# An arginine in a loop: designing a binder for a single-stranded DNA-binding protein

The most distinctive feature of this site is an arginine on an exposed loop of the target, reaching toward a binder helix rich in acidic residues. The target is a single-stranded DNA-binding protein from Pseudomonadaceae, a member of a family that coats and protects exposed single strands of DNA. The binder is a 70-residue minibinder.

Target sequence: MQAQNPSSSAVEASTPPNIKRYLVKETWKEYEVTLEVNHDVLTQEIASMINGFWSNASDRLAAENGDVIRTVIRLFGQTMIYRMLSEGGASFSITTKNRMTGEHPGPFWTEDIHNEEGWGGTEPGPYGVCGIRVIAADVDAPGYDDVELVEVSNA

Starting binder sequence: GVEEVRRAYEEGMRRLDAKHYEAKKPLKAAKRAGASEEAILDAEEDVVDVEYVKRQLRLAYEAVLRANGQ

Everything below was computed, not measured: a model predicted the structures, and the effect of each change was judged from its predicted interface.

The arginine is the target's R99. In the starting design, four acidic residues on the binder's helix 2 (D42, E45, D46 and D49) formed salt bridges with it. Nearby, the binder's V48, Y52 and V53 covered the less polar parts of the loop, including the target's M100. Helix 1 supplied lysines: K28 paired with the target's D140 and D146, K31 with D138, and K24 hydrogen-bonded to the backbone of G88. Farther along helix 2, the binder's R55 and R58 reached the target's acidic residues around D112.

Each trial was compared with the parent, meaning the best design so far. A change was carried forward only if the prediction favored it. The first parent was the starting design.

## Trial 1: K24R/D42R

One change fell on each helix. On helix 1, K24 hydrogen-bonded to the backbone of the target's G88. On helix 2, D42 held R99 twice, through a salt bridge and through a hydrogen bond from its own backbone.

The double change came out level with the parent in the prediction, so the parent stayed. R24 kept the G88 bond and added a hydrogen bond to the backbone of A141 and a salt bridge with D140. R42 was left with only slight contact to R99, as might be expected of two positive charges. The gains at 24 may have offset the loss at 42, but the pair was not separated here.

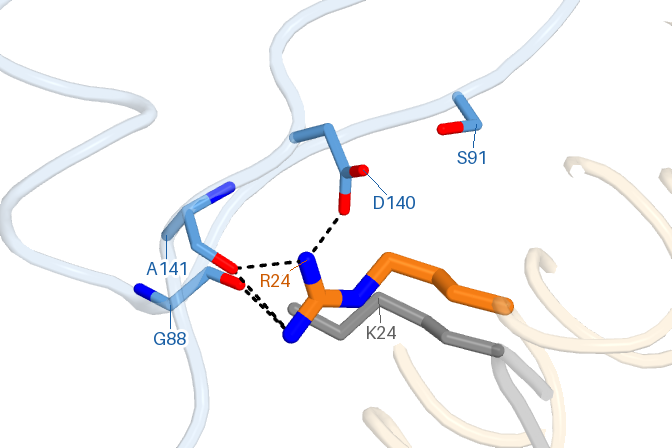
Close-up of K24R, with the old side chain in gray, the new one in orange and the target's G88, S91, D140 and A141 in blue. Throughout, dashed lines are the polar contacts of just the one model drawn; the text goes by what most predictions agree on, which may be fewer bonds.

## Trial 2: L41N

L41, near the start of helix 2, rested against the target's T96. The change replaced a greasy side chain with a polar one of similar size.

The prediction showed no real difference, and the parent was kept. N41 formed a hydrogen bond with T96, while the neighboring D42 lost its salt bridge with R99. A threonine can accept either kind of neighbor, which probably explains why so little changed.

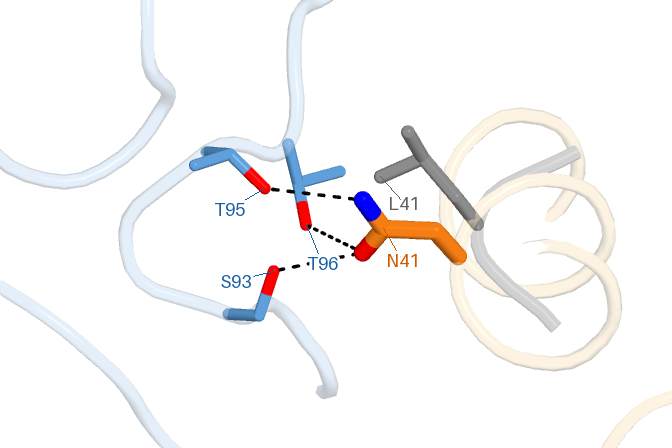
Close-up of L41N beside the target's S93, T95 and T96.

## Trial 3: R58Q

R58, toward the end of helix 2, made salt bridges with the target's E87 and D112. It also sat close to R83, a target residue of the same charge. Glutamine is shorter and neutral.

This change was predicted to bind better than the parent, and Q58 was carried forward. Q58 itself made no lasting contact with the target. Elsewhere, the binder's K31 and E44 gained hydrogen bonds to S91, though H20, V48 and E51 each lost a contact. Relief from the like charge of R83 may have outweighed the two lost salt bridges.

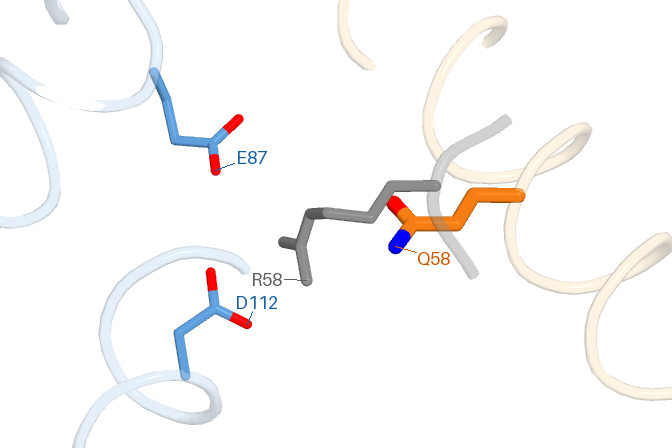
Close-up of R58Q beside the target's E87 and D112.

## Trial 4: D46S

D46, in the middle of helix 2, was one of the acids in salt bridges with R99. Serine is smaller and uncharged, but still polar.

The result was a tie, and D46 stayed in the parent. S46 replaced the salt bridge with a hydrogen bond to R99, and V53 gained contact with M100. With other acids still around R99, the loss of one charge was probably tolerable.

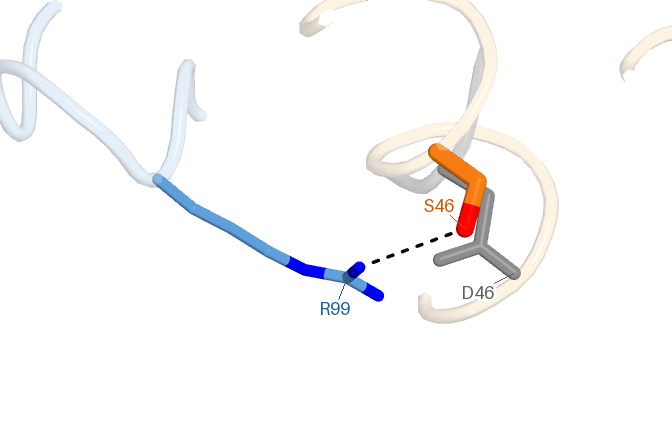
Close-up of D46S beside the target's R99.

## Trial 5: K31R/Q58R

K31, on helix 1, paired with the target's D138 and hydrogen-bonded to S91. Q58 had no lasting target contact; changing it to arginine restored the starting residue.

The double change was expected to be a weaker binder, and the parent was retained. R31 kept D138 but lost S91. R58 regained E87 and D112, along with its closeness to R83. The binder's E44 also lost its contacts with S91. The return of like charge near R83 is one plausible cost, but the trial cannot divide the blame between the two positions.

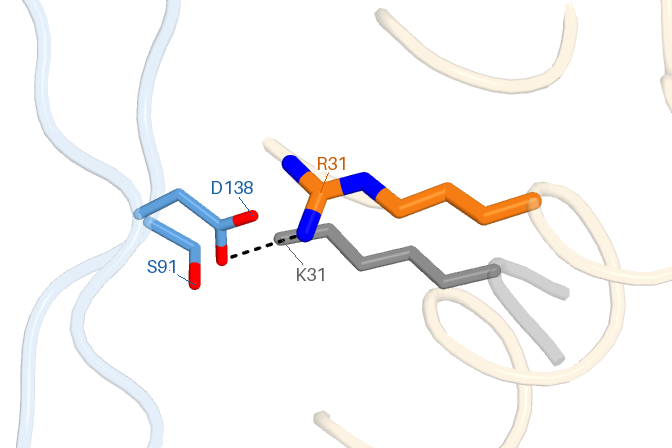
Close-up of K31R beside the target's S91 and D138.

## Trial 6: L41I/E51Q

Both changes were on helix 2. L41 lay against T96, and E51 had no lasting contact in this parent. Isoleucine kept position 41 greasy; glutamine removed a negative charge at 51.

The pair came out ahead in the prediction and became the new parent. I41 made only light contact with S93, T95 and T96. Q51 formed a hydrogen bond to the backbone of the target's G89. That new bond is the likelier source of the gain, although the two changes were not tested apart.

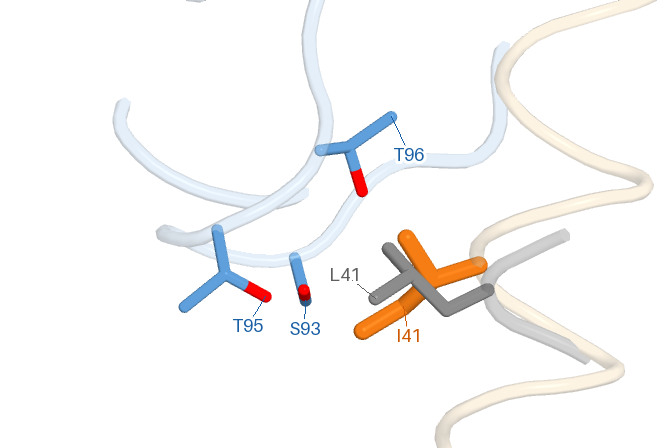
Close-up of L41I beside the target's S93, T95 and T96.

## Trial 7: K24V/K28F/D42E

Two helix 1 lysines became greasy, while D42 kept its charge on a longer side chain. Before the change, K24 bonded to the backbone of G88, K28 paired with D140 and D146, and D42 held R99 by salt bridge and backbone hydrogen bond.

This triple change was predicted to bind worse, so none of it was kept. V24 lost its target contact. F28 lay against D140 but could no longer form salt bridges. E42 kept only the backbone hydrogen bond to R99. Removing two positive charges from an acidic neighborhood probably hurt, though the share of each change is unknown.

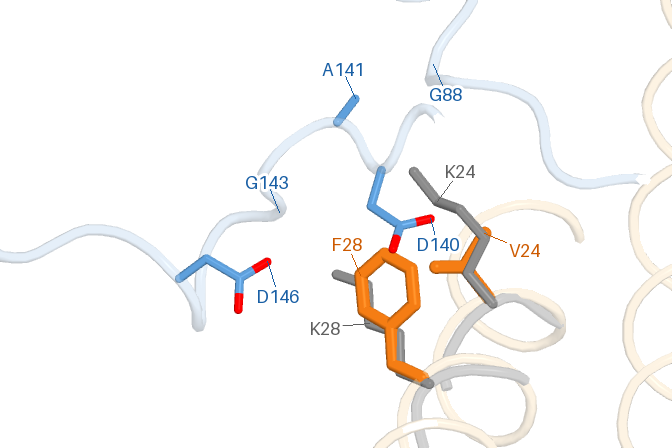
Close-up of K24V and K28F beside the target's G88, D140, A141, G143 and D146.

## Trial 8: K24R

This trial took the helix 1 change from Trial 1 by itself. K24 still hydrogen-bonded to the backbone of G88.

On its own, arginine gave no meaningful shift in the prediction, and K24 remained. R24 kept the G88 bond, lay against that glycine and added a bond to the backbone of A141. Both side chains are long and positive, so either seems to suit this spot.

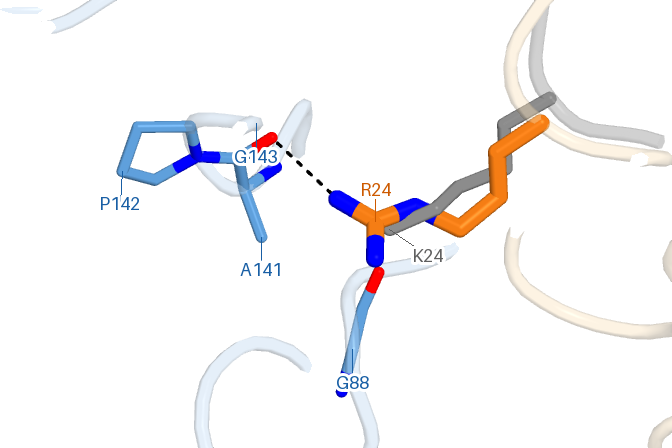
Close-up of K24R beside the target's G88, A141, P142 and G143.

## Trial 9: I41V/D49E/L59K

All three changes were on helix 2. I41 lightly touched S93, T95 and T96. D49 was deeply involved with R99, through a salt bridge, a hydrogen bond to its backbone and close packing, and it also touched M100. L59 had no lasting target contact.

The triple change was expected to be a stronger binder, and it became the parent. V41 kept the same light contacts, and K59 still touched nothing lastingly. E49 kept M100 but gave up its listed contacts with R99. The contacts therefore do not explain the gain, and no single change can be credited.

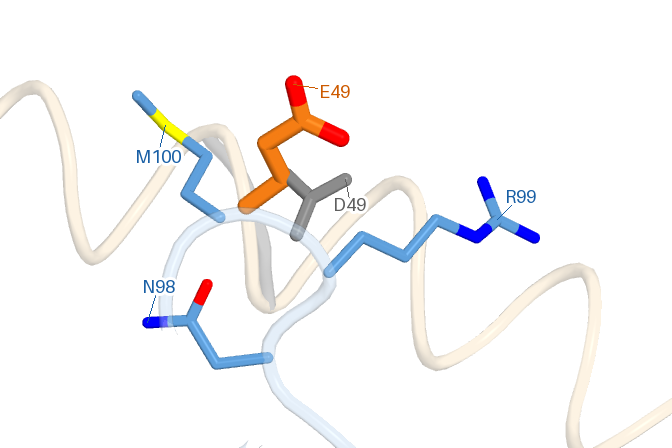
Close-up of D49E beside the target's N98, R99 and M100.

## Trial 10: K28L/Q58K

K28, on helix 1, was now well anchored: salt bridges with D140 and D146, contact along D140, and a hydrogen bond to the backbone of A141. Q58 remained free of lasting contact.

Parent and variant were predicted to bind about equally well, so the parent stood. L28 kept only its contact with D140, and K58 found no lasting partner. The binder's K31 gained a salt bridge with D140, which may have made up for part of the charge lost at 28.

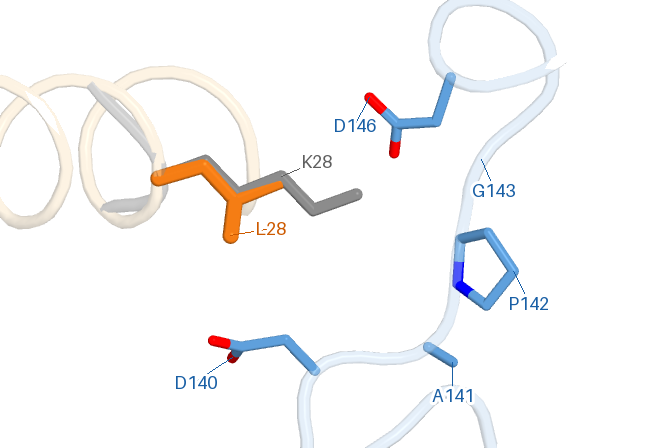
Close-up of K28L beside the target's D140, A141, P142, G143 and D146.

## Trial 11: Q56L

Q56, on helix 2, had no lasting contact with the target. Leucine exchanged a polar side chain for a greasy one.

The prediction barely moved, and Q56 was kept. L56 touched the target no more than Q56 had, which fits a position outside the interface.

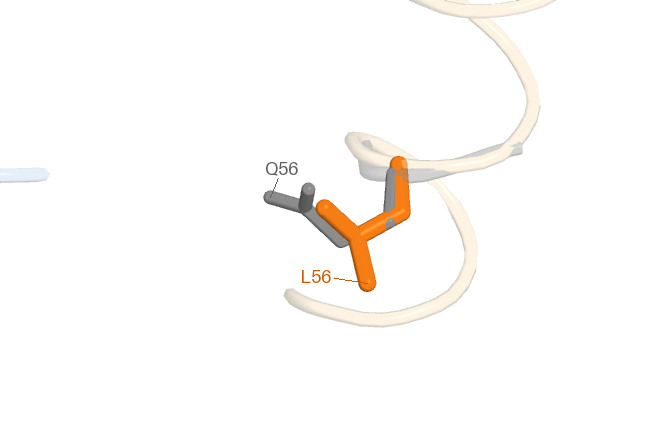
Close-up of Q56L, with no target residue close enough to be drawn.

## Trial 12: Y52F

Y52, on helix 2, lay over the target's N98, M100 and T101. Phenylalanine keeps the aromatic ring and removes only the hydroxyl.

The two designs were predicted to be equals, and Y52 stayed. F52 covered the same three residues. The ring probably does most of the work here, with the hydroxyl adding little.

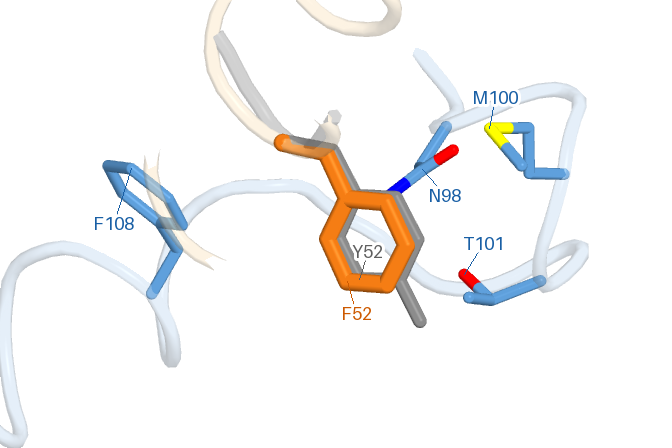
Close-up of Y52F beside the target's N98, M100, T101 and F108.

## Trial 13: K25E/E45K

This trial reversed one charge on each helix. K25 lightly touched the target's D145. E45 formed a salt bridge with R99, lay against K97 and R99, and hydrogen-bonded to the backbone of K97.

The variant fell far behind in the prediction, and the parent was kept. E25 lost its contact, and K45 kept only slight touches on T96 and K97. A lysine facing K97 and R99 places like charges together, a likely reason for much of the drop, though K25E may have contributed.

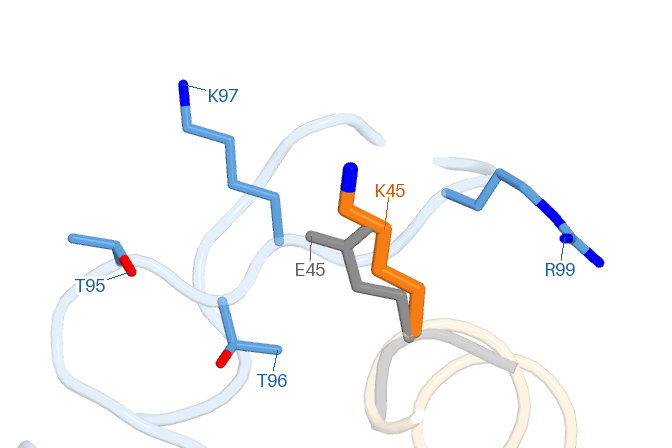
Close-up of E45K beside the target's T95, T96, K97 and R99.

## Trial 14: D46N/Q51E

Both changes were on helix 2. D46 made a salt bridge with R99, and Q51 hydrogen-bonded to the backbone of G89. The second change restored the starting residue at 51.

The pair was predicted to bind worse and was not carried forward. N46 still hydrogen-bonded to R99, but E51 lost its bond and only grazed G89, F108 and W109. The lost G89 bond is a reasonable suspect, given that D46S had been tolerated in an earlier parent.

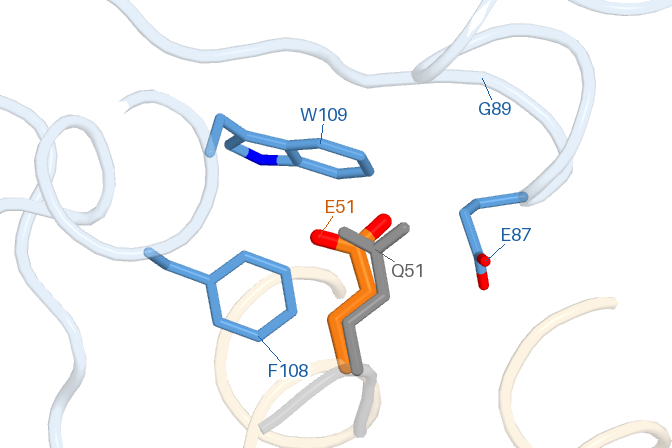
Close-up of Q51E beside the target's E87, G89, F108 and W109.

## Trial 15: E37A/V48Y/E49D

Again, all the changes were on helix 2. E37 lightly touched S93 and T95, V48 lay against N98 and P105, and E49 covered M100. The last change brought back the starting aspartate.

The variant came out behind in the prediction, leaving the parent in place. A37 lost its contact. Y48 spread over K97, N98, P105 and F108, and D49 regained its salt bridge and other contacts with R99. More contacts thus accompanied a worse result, and the contacts do not show why.

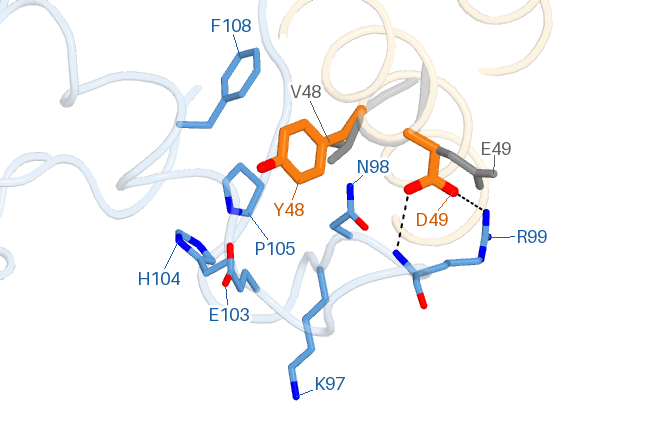
Close-up of V48Y and E49D beside the target's K97, N98, R99, E103, H104, P105 and F108.

## Trial 16: K24G/V48A

K24 hydrogen-bonded to the backbone of G88 from helix 1, and V48 lay against N98 and P105 from helix 2. Both changes cut the side chain back.

The prediction put this variant far below the parent, which was kept. G24 had no lasting contact, and A48 only brushed N98 and P105. Losing reach at one position and greasy bulk at the other probably both mattered, but their shares cannot be separated.

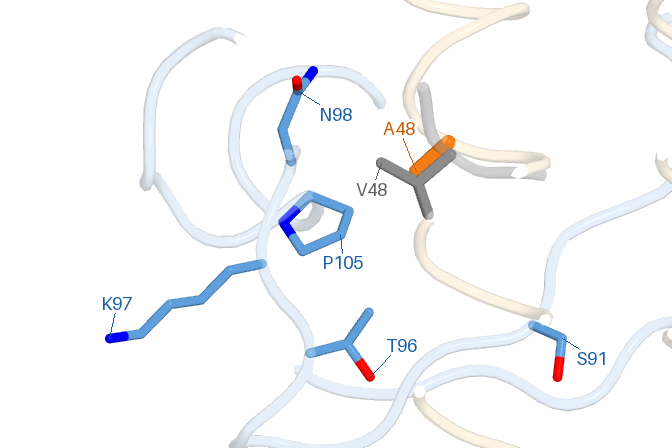
Close-up of V48A beside the target's S91, T96, K97, N98 and P105.

## The overall best

The best design was the parent set in Trial 9. It differs from the start by L41V, D49E, E51Q, R58Q and L59K, and is predicted to be a far stronger binder than the starting design.

Final binder sequence: GVEEVRRAYEEGMRRLDAKHYEAKKPLKAAKRAGASEEAIVDAEEDVVEVQYVKRQLQKAYEAVLRANGQ

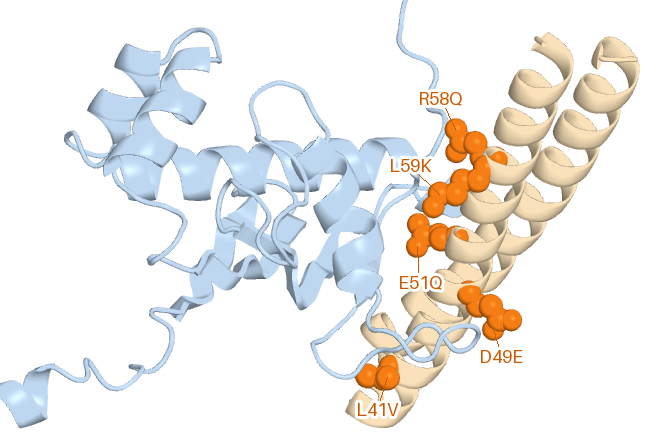
The whole final complex, with the target in pale blue, the binder in pale orange and the side chains that differ from the start shown as orange spheres.

## What this target wants from a binder

The predictions favor an acidic face on helix 2 opposite the target's R99. E45 looks the most sensitive part of it: reversing its charge, together with K25E, gave a very large predicted loss. Single acids nearby have more freedom. D46 could become serine without a clear penalty, and the best design has glutamate at 49 even though that residue no longer holds R99.

Beside this charged patch, the predictions favor an aromatic ring at 52 over N98, M100 and T101. They also favor valine at 48 against N98 and P105; both alanine and tyrosine there appeared in weaker variants, always alongside other changes. Position 41 is forgiving.

On helix 1, a long positive side chain suits position 24, where lysine and arginine were equivalent; valine and glycine appeared only in weaker combinations. Lysines at 28 and 31 match the acidic D138, D140 and D146, though leucine at 28 was tolerated alongside Q58K.

At 51, glutamine is favored for its bond to the backbone of G89. At 58, the predictions favor neutral glutamine over arginine, which sits near the target's R83.

The main things to avoid are positive charge facing R99 at position 45, loss of both reach at 24 and bulk at 48, and the assumption that more contacts always mean a better predicted binder.